Editing a minibinder against FtsE

The starting design is a helical minibinder of 63 residues, modelled against the cell division ATP-binding protein FtsE from Alphaproteobacteria.

Target sequence: MIRFENVGLRYGTEAEVLRDISFTLRPGSFHFLTGASGAGKSSLLKLMYLAHRPSRGLVTLFGRDMALATRRDLPELRRQIGVVFQDFALLDHLSALDNVALPLRMAGTREADVVAHCSEILRWVGLGGHLHAKPSTLSGGQKQRVAIARSVINRPRLLLADEPTGNVDDGIGMRLLYLFEELYKLGTTVVIATHNEALIRRFDHPRLHLDNGRLLVLPPRGNRGQDGRGQDGRLQDARPNDQQWE

Starting design: MRELVREVIERVRKRGTFNPIEVEVLAWLIKKGVVTKEEIEEIKELIKKDPDPIKEDLLPYVR

Co-folded model of the target and the binder:
């Protein structure tokens, strides 16, 4: 899926922001990308969604050596990558449905199929009553669910989220993680950049940890039930059938 | 539409960089013929100011 080998990234003449980054992501894996503010999380994500090139090292994406990819190849590769941003990146003049429809319309999909598919996914994220709502009328949690729907409408191979809960309260953040968890269970490769320790503890996945531009791959923390998993120790377990959103 | 062209241009102007969504939308709108010559020049100026290489996806469309 993705492989980095001794990747470095430098902006202009400054010191490297990323230093000898090496890791592999398998298809269908889930990772948190962790680290302090300024540790290089956003820079690493930009390399993964092809918004930036490495200054050195090797990147393999979808089995393809990115050193051999031409500028013309990049848009097609990016369409296989869904991205969710902290600030939602919704277009304010478009309804929820029209925001989700963008990838399909840009691909030339028939309008009847566009409406059907977008309505279905918006219902899936709990926004069936808000298809025609403009972003200005939506809560942060609702905006992020629209952004998630847009990011997955084309069924990408890789889903990247940059602080997706940063502009929502903790309760809504927990429910957004459930949505990412469901996408992961359906086979999507997921990476979520976050500093929210409660979410990281709750959704126990391996971590790509950045510290001063260097990466450590850390295994899941709670392989046993130390986080309240005893008989009845799961207080806010991540299994509501209810897609109740606010 | 034309409101969408203006919205994306203004978002990029404020932020100083393009994100992947904005690049794809602008390329698409240019191909549809809804972007004016004046807006093409605005986009060219924004490309010059953005340090990130993703803006290069727009170069074939703005000549």
């Amino acid at each position: 899926m993705i492989r980095f080998e001794n990747v470095g990234l430098r902006y202009g003449t400054e010191a490297e922001v990323l230093r000898d980054i090496s890791f592999t992501l398998r298809p269908g894996s889930f990772h948190f990308l962790t680290g302090a503010s300024g540790a290089g999380k956003s820079s690493l994500l930009k390399l993964m969604y092809l918004a930036h090139r490495p200054s050195r090292g090797l990147v393999t994406l979808f089995g393809r050596d990115m050193a051999l990819a031409t500028r013309r190849d990049l848009p097609e590769l990016r369409r296989q990558i869904g991205v969710v941003f902290q600030d939602f990146a919704l277009l304010d003049h478009l309804s929820a449905l029209d925001n989700v429809a963008l990838p399909l319309r840009m691909a030339g999909t028939r309008e009847a199929d566009v409406v059907a598919h977008c309505s279905e996914i918006l219902r899936w994220v709990g926004l069936g009553g808000h298809l025609h709502a403009k972003p200005s009328t939506l809560s942060g949690g609702q905006k992020q669910r629209v952004a998630i729907a847009r990011s997955v409408i084309n069924r990408p191979r890789l889903l990247l989220a940059d602080e997706p809960t940063g502009n929502v309260d903790d309760g809504i953040g927990m429910r957004l993680l459930y949505l990412f968890e469901e996408l992961y269970k359906l086979g999507t490769t997921v990476v979520i950049a976050t500093h929210n320790e409660a979410l990281i503890r709750r959704f126990d996945h391996p971590r790509l940890h950045l510290d001063n531009g260097r990466l450590l791959v850390l295994p899941p923390r709670g392989n046993r039930g130390q986080d309240g998993r005893g008989q009845d120790g799961r207080l806010q377990d991540a299994r509501p059938n209810d897609q109740q959103w606010e | 539409m034309r409101e969408l062209v203006r919205e994306v241009i203004e978002r990029v102007r404020k932020r100083g960089t393009f994100n992947p969504i904005e690049v794809e939308v602008l390329a698409w709108l240019i191909k549809k013929g809804v972007v004016t010559k004046e807006e093409i020049e605005e986009i060219k100026e924004l490309i010059k100011k953005d340090p990130d290489p993703i803006k290069e996806d727009l170069l074939p469309y703005v000549r």

The binder's first helix lies along the target loop from L90 to L94. Its second helix covers a largely hydrophobic surface that includes target Y49, F85, L102 and M106. Its fourth helix and the preceding loop sit beside target A51 and H52, with acidic side chains reaching target K46, R53, R71 and R78.

Every structure here, and every gain, loss or tie, is a computational estimate rather than a measurement. Each round is compared with the parent sequence, the best design up to that point.

1. Binder E7 hydrogen-bonds to target D92 and H93, E24 touches target M106, and V25 meets target L91 and L102. Would a variant with E to R at position 7, E to R at position 24 and V to A at position 25 be preferred over the parent sequence? Prediction: No, the parent is expected to bind far better and is retained. The variant cannot be placed reliably on the target, so no contacts are available to explain the loss.

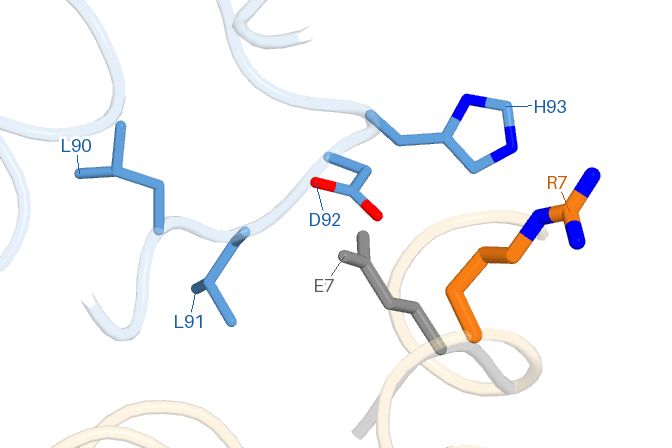
E to R at position 7 beside target L90 to H93, with the old side chain gray, the new one orange and target residues blue. Throughout, dashed lines are the polar contacts of just the one model drawn; some don't hold up in repeat predictions, and the text doesn't count them.

2. Binder R11 rests against target L91 and hydrogen-bonds to the backbone of target L90. Suppose R to K at position 11 is introduced: what happens to binding? Prediction: It is expected to improve, and the edit is carried forward. K11 keeps the hydrogen bond and trades the L91 contact for a salt bridge with target D92. Pairing with that acid may be especially useful because binder E7, also negative, lies close to it.

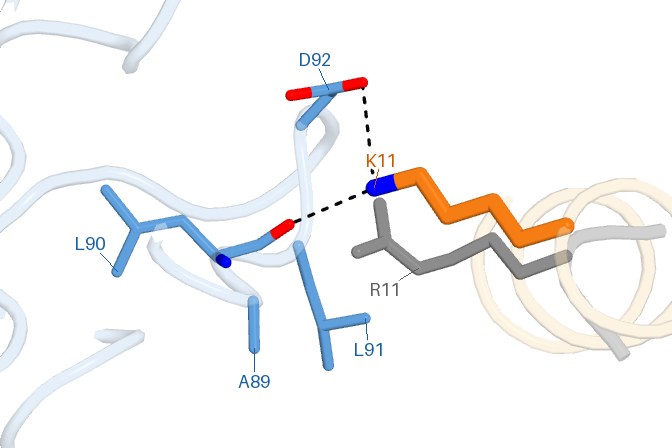
R to K at position 11, with target A89, L90, L91 and D92.

3. Binder N19 only grazes target A89, and binder P53 leans on target H52. How do N to R at position 19 and P to W at position 53 affect affinity? Prediction: Computed affinity increases, and both edits join the parent sequence. R19 lies against target F85 and pairs with target D87. W53 spreads over target L50, H52, R53 and L74, while its backbone hydrogen-bonds to that of target A51. Binder I21 and V25 also shift toward target L102 and M106. Either edit could account for the gain.

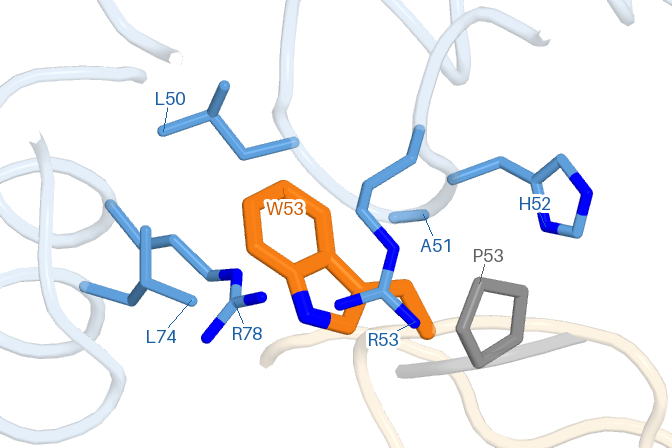
P to W at position 53, among target L50 to R53, L74 and R78.

4. Binder T17 sits in a loop without a lasting target contact. Is T to E at position 17 a gain, a loss or neutral for binding? Prediction: Neutral in the model, so T17 stays. E17 forms a salt bridge with target K46, but an exposed charge pair may earn little more than it costs in lost hydration.

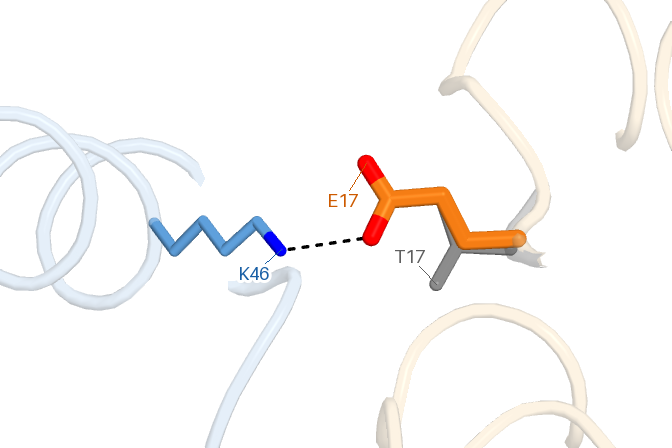
T to E at position 17, with target K46.

5. Binder W28 covers target R105 and M106, W53 lies over target L50, H52, R53 and L74, and I54 contacts target A51 and R78. Do W to Y at position 28, W to F at position 53 and I to V at position 54 sacrifice binding strength? Prediction: Yes, modelled strength falls, and the edits are dropped. F53 keeps the tryptophan's partners, but Y28 loses target R105, and V54 loses its packing and backbone hydrogen bond with target A51. Positions 28 and 54 look the likelier causes, though neither is isolated.

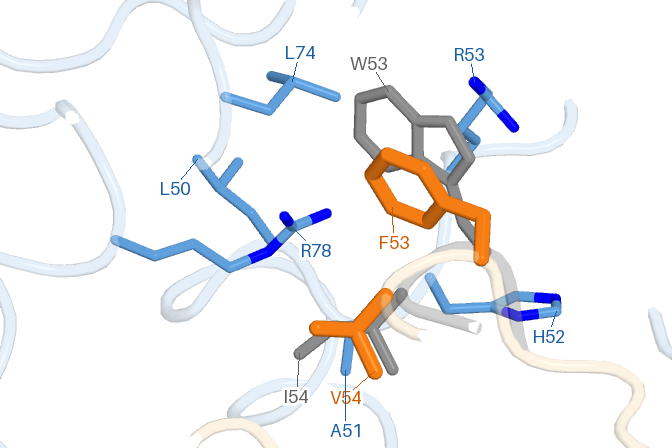
W to F at position 53 and I to V at position 54, with target L50 to R53, L74 and R78.

6. Binder E7 hydrogen-bonds to the backbone of target D92 and H93, and binder E56 pairs with target R53. Would E to W at position 7 and E to R at position 56 hurt how the binder sticks? Prediction: Yes, they are predicted to hurt badly, and the parent stands. W7 still bonds to target H93 but gives up the backbone hydrogen bonds, and binder K11 loses its bond to target L90. R56 brings positive charge near target R53 and R71. Both the loosened loop and the repulsion plausibly contribute.

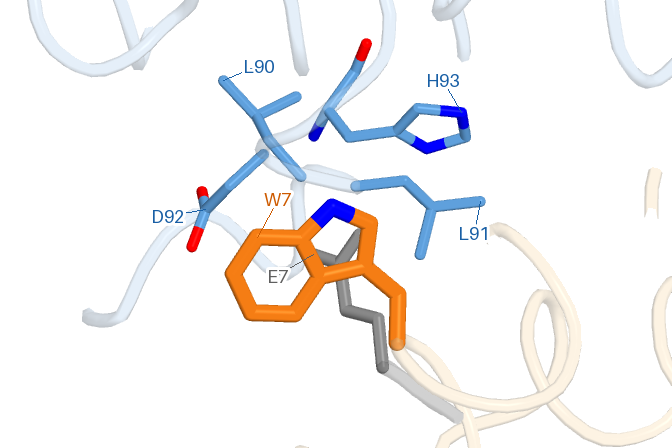
E to W at position 7, beside target L90, L91, D92 and H93.

7. Binder E3 touches target H93, while W28 spans target R105 and M106. Would a variant with E to W at position 3 and W to L at position 28 be preferred for engaging the target? Prediction: No, the parent is computed to bind far better and remains in place. W3 still touches H93, whereas L28 leaves R105 and scarcely reaches M106. Losing the broad indole ring is the more apparent explanation, although W3 may carry its own cost.

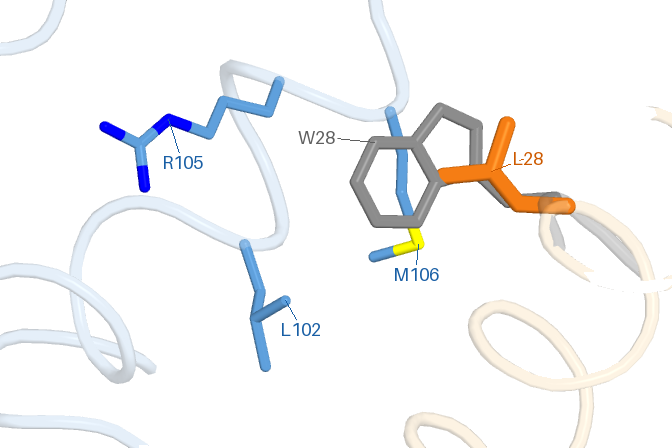
W to L at position 28, with target L102, R105 and M106.

8. Binder R13, in the first helix, has no regular partner on the target. Suppose R to K at position 13 is introduced: what becomes of binding? Prediction: Little change is expected, and R13 is kept. K13 likewise stays clear of the target and carries the same charge, which probably explains the tie.

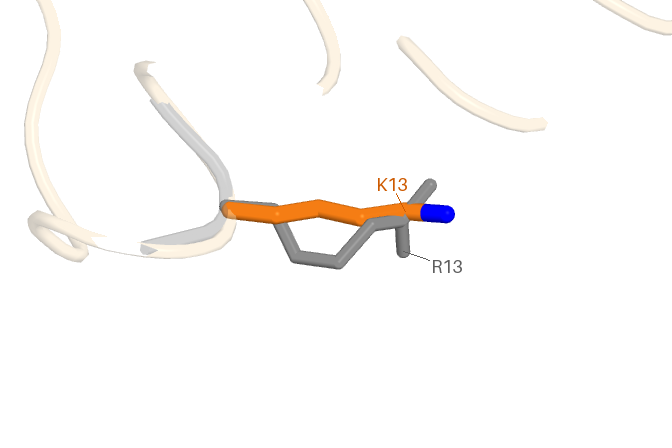
R to K at position 13, with no target residue near enough to draw.

9. In the binder's second helix, P20 meets target Y49 and F85, I21 meets target L102 and R150, and V25 meets target L102 and M106. What is the effect on affinity of P to Y at position 20, I to W at position 21 and V to I at position 25? Prediction: Modelled affinity decreases sharply, so none is adopted. Y20 moves to target R78 and V83 and bonds to the backbone of target I81, while W21 turns to target F85 and A89. I25 keeps the valine's partners. The large rings seem too bulky for the original seats.

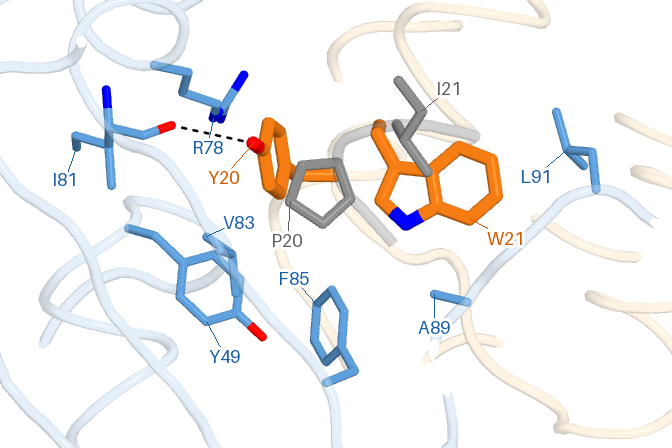
P to Y at position 20 and I to W at position 21, with target residues including Y49, R78, V83 and F85.

10. Binder I21 and V25 share target L102, and also reach target R150 and M106 respectively. Do I to E at position 21 and V to I at position 25 amount to a gain, a loss or neither? Prediction: A computed loss, leaving the parent unchanged. I25 again holds its contacts, but E21 only brushes target F85, A89 and R150. Charge probably suits this hydrophobic spot poorly, and a new salt bridge from binder E24 to target R79 does not make up the difference.

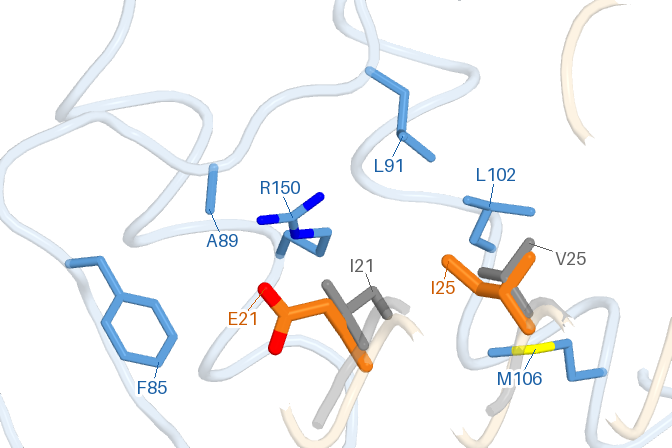
I to E at position 21 and V to I at position 25, with target residues including F85, L102, M106 and R150.

11. Binder R6, in the first helix, makes no sustained contact with the target. Does R to Q at position 6 sacrifice binding strength? Prediction: No, predicted strength is preserved, though without a gain the edit is set aside. Q6 finds no partner either, suggesting that this charge matters little to the interface.

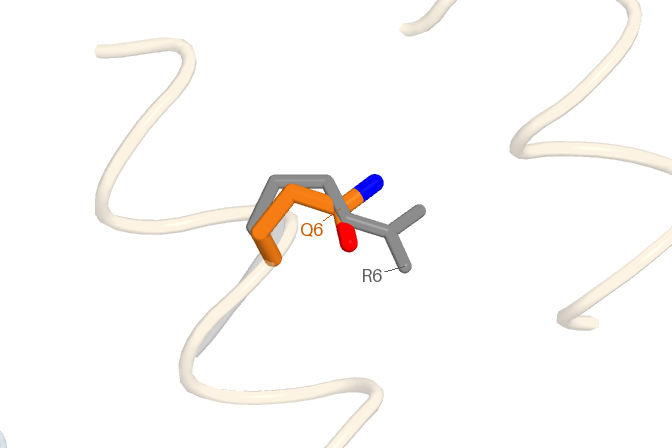
R to Q at position 6, with no target residue close enough to show.

12. From a binder loop, R19 contacts target F85 and pairs with target D87. Would R to T at position 19 hurt the binder's hold? Prediction: Yes, it is predicted to hurt, so R19 stays. T19 still touches F85 but cannot form the salt bridge. This lone edit suggests that the charge pair matters and that R19 contributes to the gain in round 3.

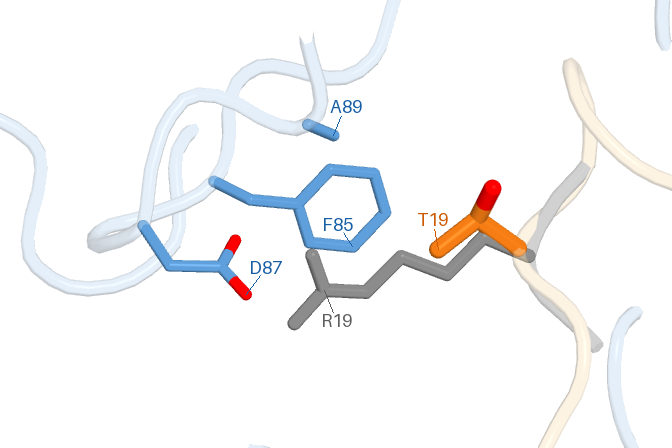
R to T at position 19, with target F85, D87 and A89.

13. Binder W28 lies across R105 and M106 on a target helix. Would the variant with W to Q at position 28 be preferred over the parent sequence? Prediction: No, the parent is expected to bind better and is kept. Q28 reaches M106 alone. Tyrosine, leucine and glutamine all lose R105, which supports the idea that this site needs the breadth of tryptophan.

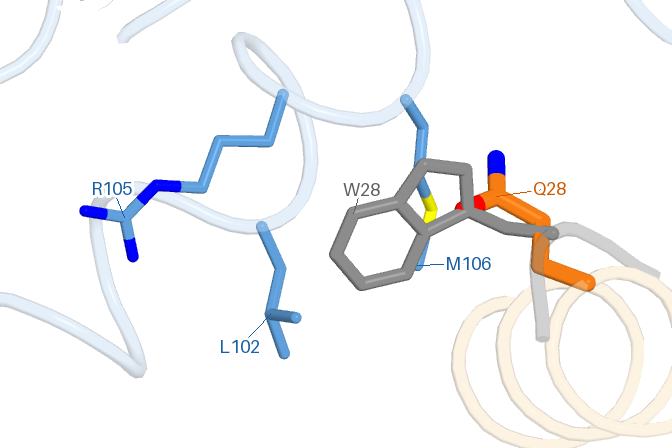
W to Q at position 28, beside target L102, R105 and M106.

14. Binder K11 engages target L90 and D92, binder D52 pairs with target K46 and hydrogen-bonds to target H52, and I54 meets target A51 and R78. Suppose K to R at position 11, D to N at position 52 and I to L at position 54 are introduced: what happens to binding? Prediction: Little change is computed, and the parent stands. R11 now makes the D92 salt bridge it lacks in the starting design, so that pairing may matter more than which base supplies it. N52 keeps H52 but loses K46, and L54 keeps its packing without the backbone bond to A51. These losses appear affordable, unless the edits offset one another.

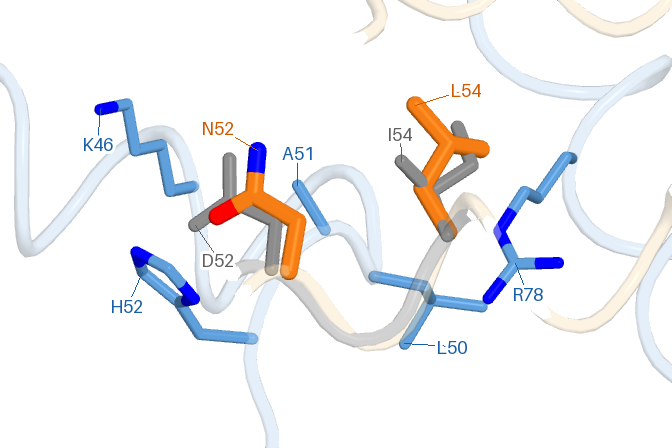
I to L at position 54 and D to N at position 52, with target K46, L50, A51, H52 and R78.

15. Binder W53 covers target L50, H52, R53 and L74 and shares a backbone hydrogen bond with target A51. How does W to V at position 53 affect affinity? Prediction: There is no discernible effect on computed affinity, and W53 remains. V53 gives up target L50 and L74 but keeps the rest, while binder V25 regains target L91. The backbone bond may count for more than side-chain size; the original proline has no amide hydrogen to donate.

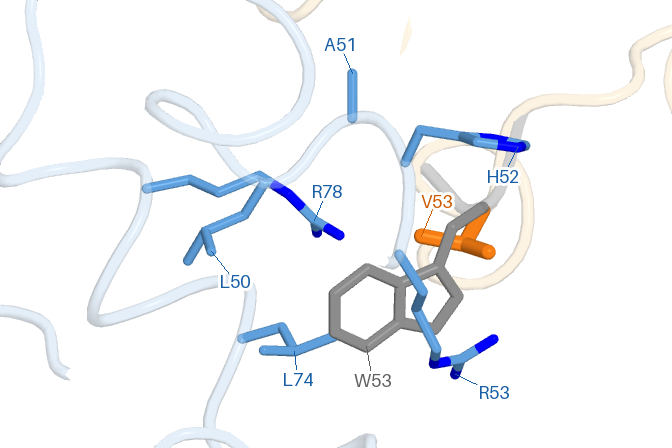
W to V at position 53, among target L50 to R53, L74 and R78.

16. Binder E24 touches target M106, E39 in the third helix has no stable target contact, and D57 pairs with target R78. Is the combination of E to Q at position 24, E to N at position 39 and D to E at position 57 a gain, a loss or neutral? Prediction: A modelled gain, and all three edits are carried forward. Q24 still touches M106, and N39 remains uninvolved. The longer E57 keeps the salt bridge and adds contact with target P75. That reach may help, as may the reduced negative charge, but no edit can be credited alone.

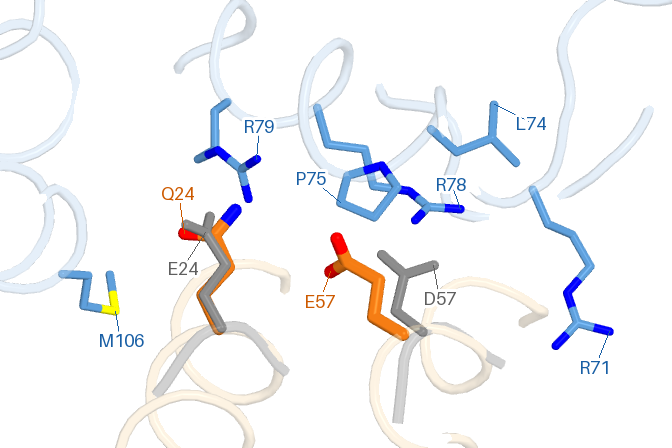
D to E at position 57 and E to Q at position 24, with target residues including P75, R78, R79 and M106.

17. Binder W53 now nestles among target L50 to R53, L74 and R78, hydrogen-bonding to the backbone of target A51 and H52. Does W to F at position 53 sacrifice binding strength? Prediction: No, strength is expected to hold, and the tie leaves the parent in place. F53 retains target H52, R53 and L74 and the backbone bond to A51, though binder E56 loses its salt bridge. As with valine, the extra contacts of tryptophan seem dispensable.

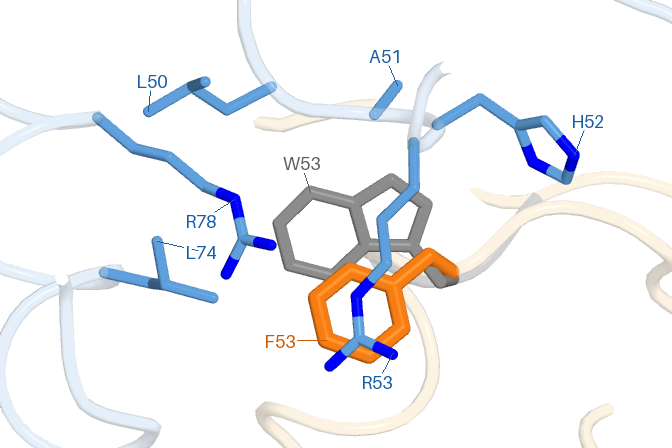
W to F at position 53, with target L50 to R53, L74 and R78.

The best design overall comes from round 16 and is predicted to bind far better than the start, with a confidently modelled interface. It carries K11, R19, Q24, N39, W53 and E57.

Final design: MRELVREVIEKVRKRGTFRPIEVQVLAWLIKKGVVTKENIEEIKELIKKDPDWIKEELLPYVR

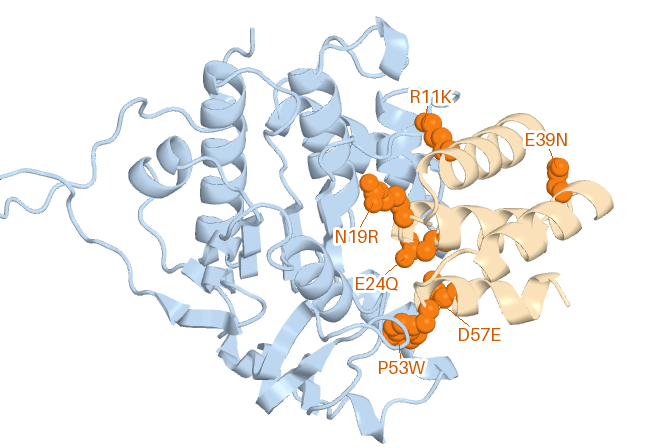
The whole final complex, with the target pale blue, the binder pale orange and side chains that differ from the start as orange spheres.

The predictions favor a binder that engages three regions of FtsE. Along the target stretch from D87 to L94, they favor a backbone hydrogen-bond acceptor such as glutamate at binder position 7, and basic side chains at positions 11 and 19 that pair with target D92 and D87. On the hydrophobic surface around target F85, L102 and M106, they favor compact nonpolar residues at binder positions 20, 21 and 25, with tryptophan at 28 extending to target R105. Near target A51, they favor a residue at binder position 53 that can make the backbone hydrogen bond, whether W, F or V, followed by I or L at 54 and acids at 56 and 57 facing target R53 and R78.

Single edits argue against giving up binder R19 or W28. Combined edits argue, less directly, against replacing binder E7, putting large rings at 20 and 21 or an acid at 21, and placing positive charge at 56. Mild changes away from the interface, at binder positions 6 and 13, make little predicted difference.